Biochemist: The target is the Fe-S cluster assembly iron-binding protein IscA from Propionibacteriales, with this sequence: MFSQFSQGAILLALTSNAALVIQSLTNSPDLPGSAGLRITALPEDQQSLSLAVAPEPAAGDTVVEEQGARVFLEPSASSMLDQMVLDAEVDAQGSVQFFLGTQSGGPSPSDDGAPA

The starting binder is this nanobody, with residues numbered sequentially along each chain: QVQLVESGGGLVQPGGSLRLSCAASGFTFSGYLDTWVRQAPGKGPEWIAVIDPDGIILRTDSTKGRFTISRDNAKNTLYLQMTSLKPEDTALYYCAKADLYDPENYYRGPGTQVTVSS

Backbone model:
């Protein structure tokens, strides 16, 4: 099993926790059923991504849909999030925290051993 | 013993600026996600921004770029620079840290109150 992942494995992945949190934010009665979490790259800082609830994807967005959660990736954000995992946690007060990890099992040389 | 303590909140006029700090102790310097969250009266909690160990920032669009998260690893301190403050920014602001390699190691502070009122 090698280089065939480009057909569908490059996209941002969601943990189960992230999918549940995104559903919670986007399936409000005040939002259309097409709503999702939109992620955009900031033009001035390529290490910064902006997250917003959006009623629908914008033209050109990549749509990731897992477990009823919808994420809309602006093209620049899609490139930054290639092979990443979006995770989330909700504390007892209902505060949501999003964060990133890398997808495990990607085809990478193990030669350099650099910590990520 | 991990502890997080926020500071820098207070009463400020609309249009003003504040810099919130979150001092952390009991941590080793590795692999942490650093986060700011706020909870306004009458609203649910709102995540503001996170910075990961590699320096990648995710932030909410709702603050329209007026809030900037940063981190000083030498001082073990997380910051939120807030500018052009508006009455709707009135909230209790929390910091949190999560260990990327052990997500059950999640810590949050008690929060610091920001009140924007004319």
């Amino acid at each position: 099993m090698f280089s065939q992942f480009s057909q569908g494995a490059i996209l941002l992945a969601l943990t189960s926790n992230a999918a549940l949190v995104i559903q919670s934010l986007t399936n409000s009665p005040d939002l259309p059923g097409s709503a999702g979490l939109r992620i955009t790259a900031l033009p001035e800082d390529q290490q910064s991504l902006s997250l917003a609830v959006a009623p629908e994807p914008a033209a050109g967005d990549t749509v990731v849909e897992e477990q009823g959660a919808r994420v809309f990736l602006e093209p620049s954000a899609s490139s930054m999030l290639d092979q990443m995992v979006l995770d989330a946690e909700v504390d007892a007060q209902g505060s949501v925290q999003f964060f990133l990890g890398t997808q495990s099992g990607g085809p990478s040389p193990s030669d350099d051993g650099a910590p990520a | 013993q991990v502890q997080l303590v926020e500071s820098g909140g207070g009463l400020v006029q609309p249009g003003g600026s504040l810099r919130l700090s979150c001092a952390a102790s009991g941590f080793t310097f590795s692999g942490y996600l650093d986060t700011w969250v706020r909870q306004a009266p009458g609203k649910g909690p709102e995540w503001i921004a996170v910075i990961d160990p590699d320096g990648i920032i995710l932030r909410t669009d709702s603050t329209k770029g007026r809030f900037t998260i940063s981190r000083d690893n030498a001082k073990n301190t997380l910051y939120l620079q807030m500018t052009s403050l508006k009455p709707e920014d009135t909230a209790l602001y929390y910091c949190a840290k999560a260990d990327l390699y052990d997500p059950e190691n999640y810590y949050r502070g008690p929060g610091t109150q920001v009140t924007v009122s004319s």

Structural biologist: Every structure and binding verdict here is a prediction from a modelled interface, not a measurement.

Biochemist: Is I57T in the binder a gain, a loss or a wash?

Structural biologist: A predicted loss. Ile57, in CDR2, forms backbone hydrogen bonds with target Gln47 and Leu49 and rests against target Ser48. The mutant has no reliable pose, so the cause is unclear. The starting design remains our template.

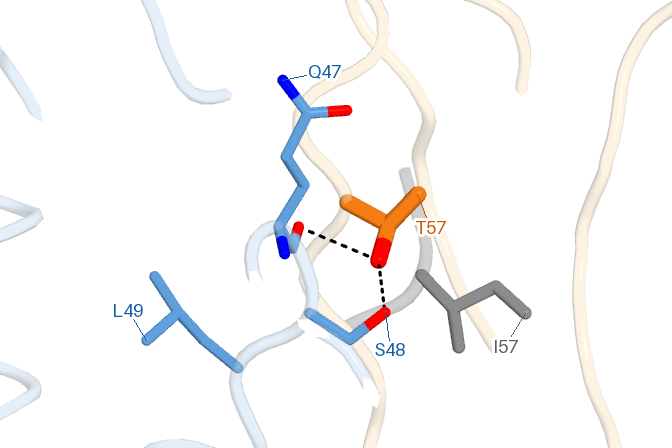
I57T beside target Gln47, Ser48 and Leu49, with the old side chain gray, the new one orange and target residues blue. Each close-up shows one of several predicted models, with close polar atoms joined by dashes; only those that persist from model to model count as bonds in the text.

Biochemist: How does V50T fare against the template?

Structural biologist: It fares better in the prediction and becomes the template. Val50 in CDR2 only grazes target Phe98, while threonine brushes Gln97 too. It adds a hydroxyl at nearly the same size, which may suit nearby polar groups. The gain comes despite losing the salt bridge from binder Arg108 to target Asp91.

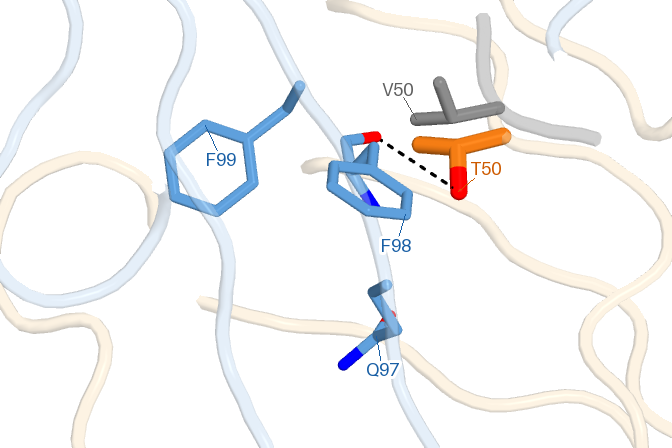
V50T near target Gln97, Phe98 and Phe99.

Biochemist: Would you class Y106S as affinity-enhancing, affinity-reducing or neutral?

Structural biologist: Affinity-enhancing, as modelled, so it is carried forward. Tyr106 in CDR3 lies against target Asp91 and hydrogen-bonds to it, whereas the small serine makes no lasting target contact. The contacts don't explain this gain.

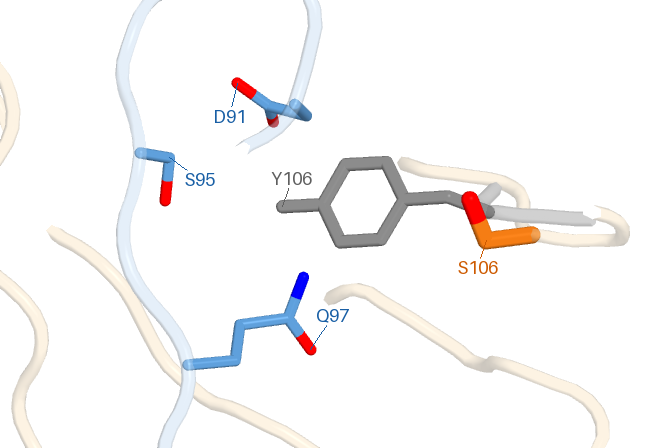
Y106S with target Asp91, Ser95 and Gln97.

Biochemist: A quick check on L58R: gain, loss or wash?

Structural biologist: A large predicted loss. Leu58 in CDR2 sits against a hydrophobic patch of target Leu51, Phe98, Phe99 and Leu100. The arginine mutant cannot be placed with confidence, probably because burying a charge among those side chains is costly.

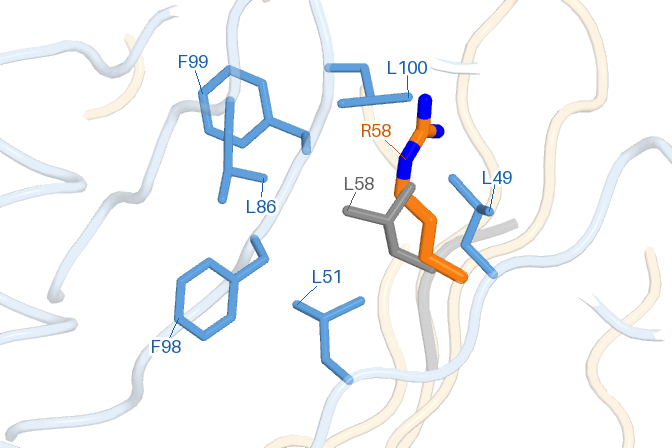
L58R laid onto the earlier design's pose, near target Leu51, Phe98, Phe99 and Leu100.

Biochemist: How does I57T fare on the current template?

Structural biologist: It is predicted to fare worse. Threonine keeps isoleucine's backbone bonds to target Gln47 and Leu49 and its contact with Ser48, and adds a hydrogen bond to that serine. The new bond apparently doesn't make up for losing the larger, nonpolar side chain.

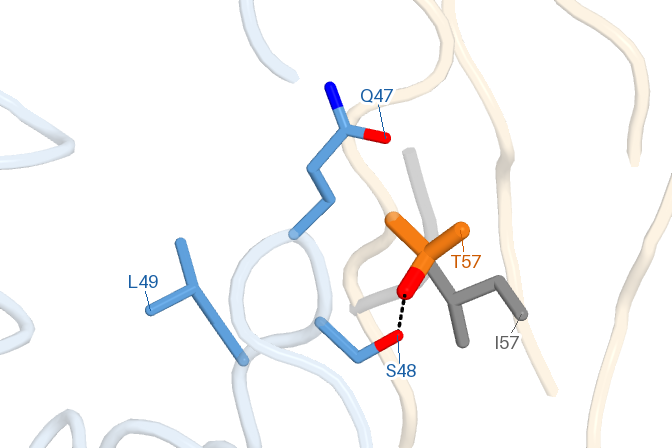
I57T alongside target Gln47, Ser48 and Leu49.

Biochemist: How would you classify T50I together with I56Y?

Structural biologist: Strongly affinity-reducing, by prediction. In the template's CDR2, Thr50 lightly touches target Phe98 and Phe99, and Ile56 skims target Gln47 and Leu100. The double mutant has no dependable pose. Both mutations add bulk and one removes the Thr50 hydroxyl, but the blame can't be divided.

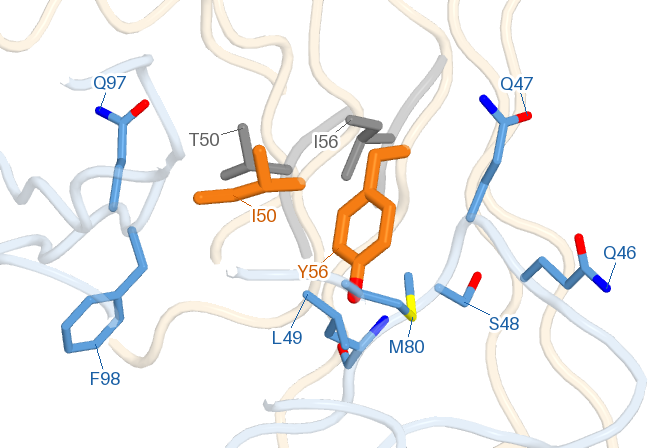
T50I and I56Y laid onto the earlier design's pose, near target Gln47, Met80, Gln97 and Phe98.

Biochemist: And the binder's L100M: gain, loss or wash?

Structural biologist: A predicted wash, so the template stays. Binder Leu100, in CDR3, hardly reaches the target's own Leu100, and methionine holds no steady contact. There seems to be little to lose in that swap.

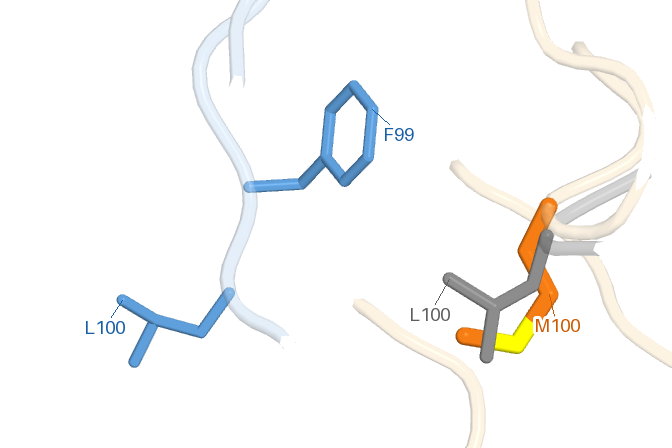
L100M near target Phe99 and Leu100.

Biochemist: How does T50V compare with the template?

Structural biologist: It fares far worse in the prediction. Threonine's light contact with target Phe98 and Phe99 gives way to an uncertain pose. This reverses the earlier mutation, now with binder Ser106 present. Since the two side chains are so alike in shape, the hydroxyl is probably what matters.

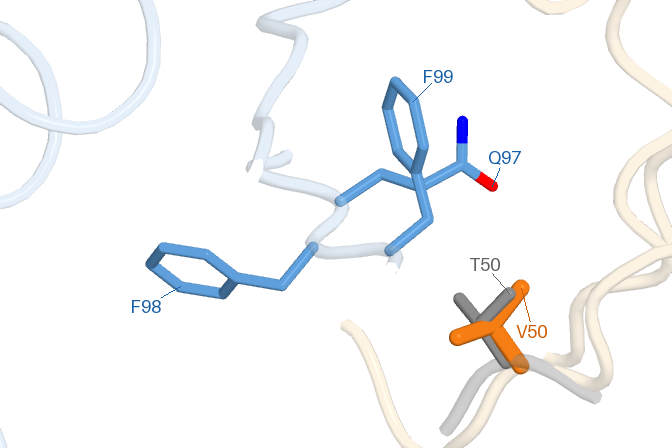
T50V beside target Gln97, Phe98 and Phe99.

Biochemist: Is I56P enhancing, reducing or neutral?

Structural biologist: It is expected to reduce affinity. Where isoleucine only skims target Gln47 and Leu100, proline presses against both, plus Leu49 and Met80. More contact is no guarantee of improvement: the rigid ring may strain CDR2 just where it begins pairing with the target's backbone.

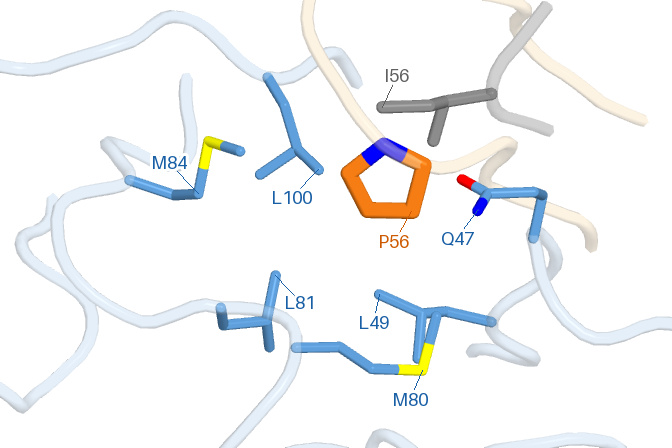
I56P among target Gln47, Leu49, Met80 and Leu100.

Biochemist: Gain, loss or wash for L58I?

Structural biologist: A computed loss. Isoleucine meets the same target residues as leucine, namely Leu51, Phe98, Phe99 and Leu100, so the contacts alone give no reason. Branching closer to the backbone may fit this patch less well.

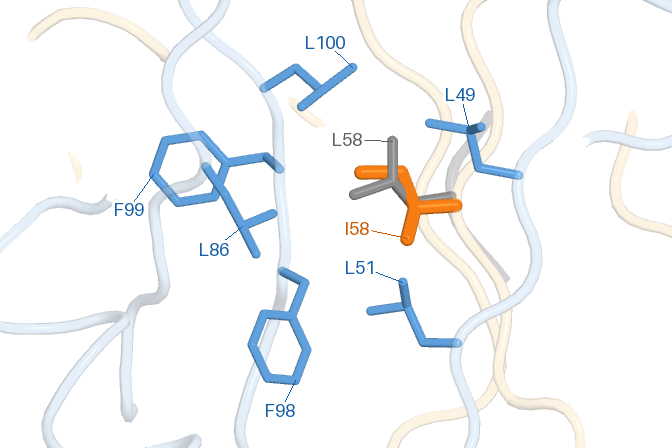
L58I with target Leu51, Phe98, Phe99 and Leu100.

Biochemist: How do I56P and I57P fare together?

Structural biologist: Far worse, as modelled, and the pose changes. Binder Pro56 now lies against target Met80. Binder Pro57 touches target Gln47, but this position's backbone bonds to Gln47 and Leu49 are gone. Proline has no amide hydrogen to donate, which plausibly disrupts the pairing, though I57P isn't seen alone.

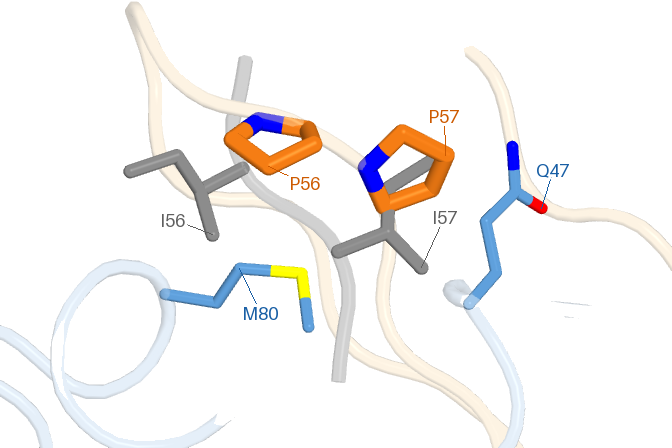
I56P and I57P near target Gln47 and Met80, with the old binder laid onto the new pose.

Biochemist: Which class does I56N fall into?

Structural biologist: Predicted affinity-reducing. Asparagine turns isoleucine's glancing contacts into a hydrogen bond with target Gln47 and packing against target Leu100. As with proline, closer contact doesn't help. Isoleucine may better support the local backbone shape.

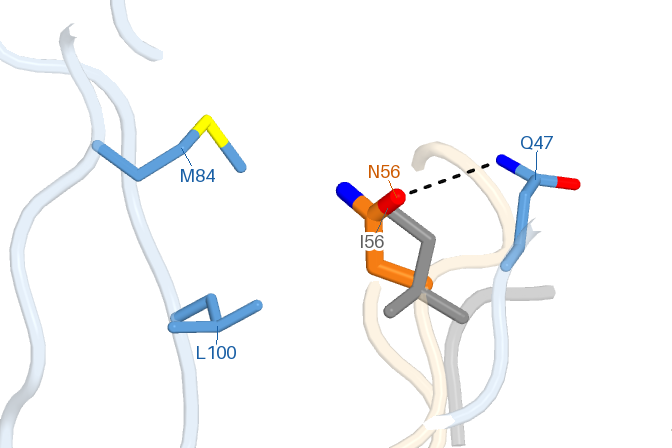
I56N beside target Gln47, Met84 and Leu100.

Biochemist: What about L33D with L100I: gain, loss or wash?

Structural biologist: A predicted gain, and both join the template. In CDR1, Asp33 keeps leucine's contact with target Phe99, adds one with target Leu100 and hydrogen-bonds to that residue's backbone, as a leucine side chain cannot. Binder Ile100 settles against target Gly101.

Elsewhere, binder Thr35 and Thr50 gain packing against target Phe99, and binder Pro45 gains a backbone hydrogen bond to target Ser95. Binder Thr35 loses its packing with target Gln97, as does binder Trp47 with target Leu51 and Val96. Neither mutation can take the credit alone.

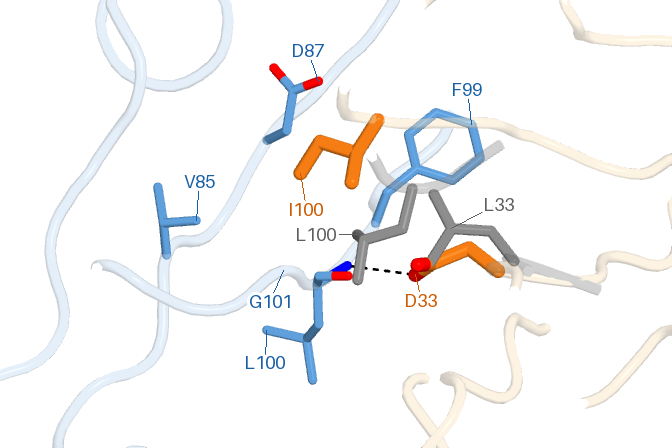
L33D and L100I near target Phe99, Leu100 and Gly101, with the old binder laid onto the new pose.

Biochemist: How does R59Y fare against that template?

Structural biologist: Better, by prediction, and it is kept. Like arginine, tyrosine at this CDR2 position touches target Leu42 and pairs its backbone with target Leu49 and Leu51. It also reaches target Ser48, so a flat ring may cover this surface better. Binder Asp54 gains a backbone hydrogen bond with target Gln47 and binder Tyr101 meets target Pro107, while binder Ile56 leaves target Met80.

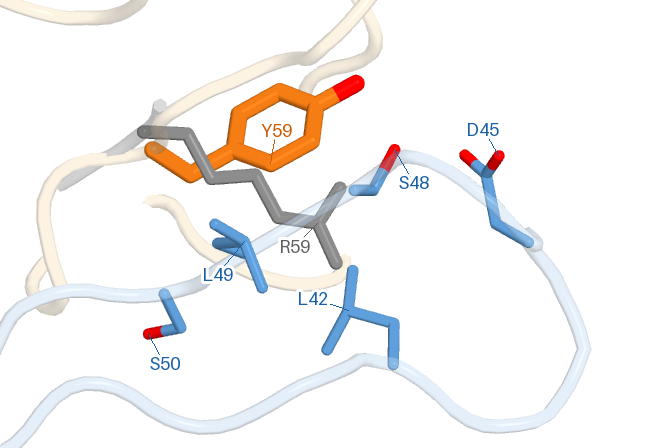
R59Y with target Leu42, Ser48, Leu49 and Ser50.

Biochemist: Would you call I57F enhancing, reducing or neutral?

Structural biologist: Strongly affinity-reducing in the model. Phenylalanine retains the backbone bonds and the contact with target Ser48, and also leans on target Gln47. Binder Asp54 loses its bond to that glutamine, so the ring may be crowding it.

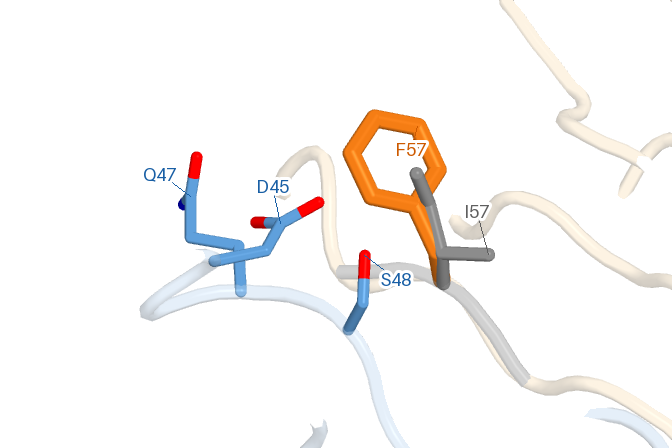
I57F near target Asp45, Gln47 and Ser48.

Biochemist: Is I100H a gain, a loss or a wash?

Structural biologist: A large predicted loss. In this template, binder Ile100 rests on target Phe99, whereas histidine meets target Pro109. Binder Asp33 loses its hydrogen bond to target Leu100, binder Asp52 its packing there, and binder Thr35 its contact with target Phe99. The more polar ring seems to unsettle the whole neighbourhood.

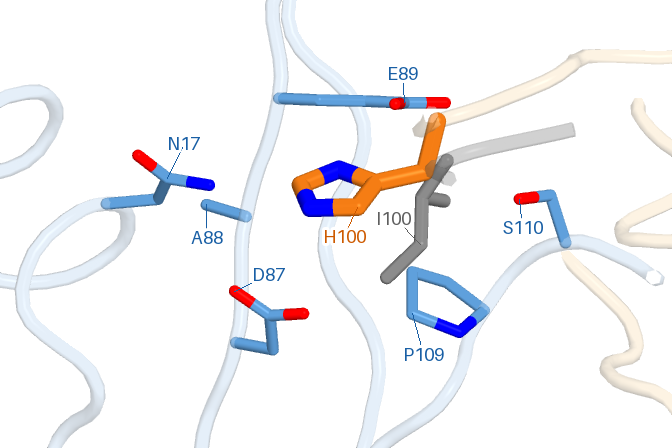
I100H near target Asp87, Glu89 and Pro109, with the old binder laid onto the new pose.

Biochemist: How does L58F fare?

Structural biologist: Far worse, as computed. Phenylalanine keeps leucine's contacts with target Leu49, Leu51 and Leu100, but trades Phe98 and Phe99 for Leu81 and Leu86. Binder Trp47 regains target Leu51, yet binder Pro45 and Asp54 lose their hydrogen bonds and binder Ile100 comes off target Phe99. The ring is probably too large to fit without shifting the interface.

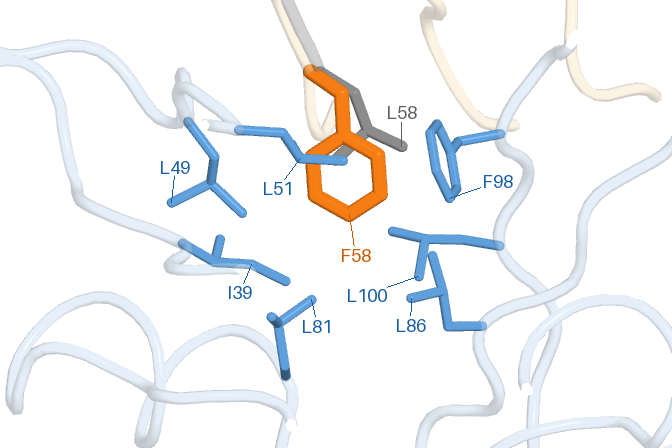
L58F among target Leu49, Leu51, Leu81, Leu86 and Leu100.

Biochemist: Which design is best overall?

Structural biologist: The one carrying L33D, V50T, R59Y, L100I and Y106S. It is predicted to bind far better than the start, with a confidently modelled interface. Its sequence is: QVQLVESGGGLVQPGGSLRLSCAASGFTFSGYDDTWVRQAPGKGPEWIATIDPDGIILYTDSTKGRFTISRDNAKNTLYLQMTSLKPEDTALYYCAKADIYDPENSYRGPGTQVTVSS

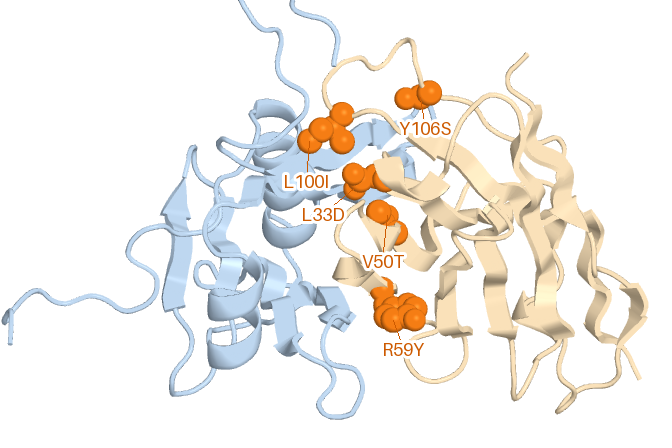
The final complex, with the target pale blue, the binder pale orange and side chains that differ from the start as orange spheres.

Biochemist: So what does this target want from a binder?

Structural biologist: The predictions favor a CDR2 whose backbone at positions 57 and 59 pairs with target Gln47, Leu49 and Leu51. On the binder, they prefer isoleucine at 56 and 57, tyrosine at 59, and leucine at 58 to fit the hydrophobic patch. Position 50 favors threonine, which in the final model hydrogen-bonds to the backbone of target Phe98.

Around that core, binder Asp33 and Ile100, favored as a pair, join Thr35 against target Phe99. The binder's framework residues Val37, Pro45 and Trp47 cover target Ser95, Gln97 and Phe98, and serine is preferred to tyrosine at binder position 106.

The predictions argue against arginine, an aromatic ring or altered branching at binder position 58, threonine or phenylalanine at 57, proline or asparagine at 56, valine at 50 and histidine at 100. They appear to reward side chains that fit while preserving the backbone pairing, more than ones that simply add contacts.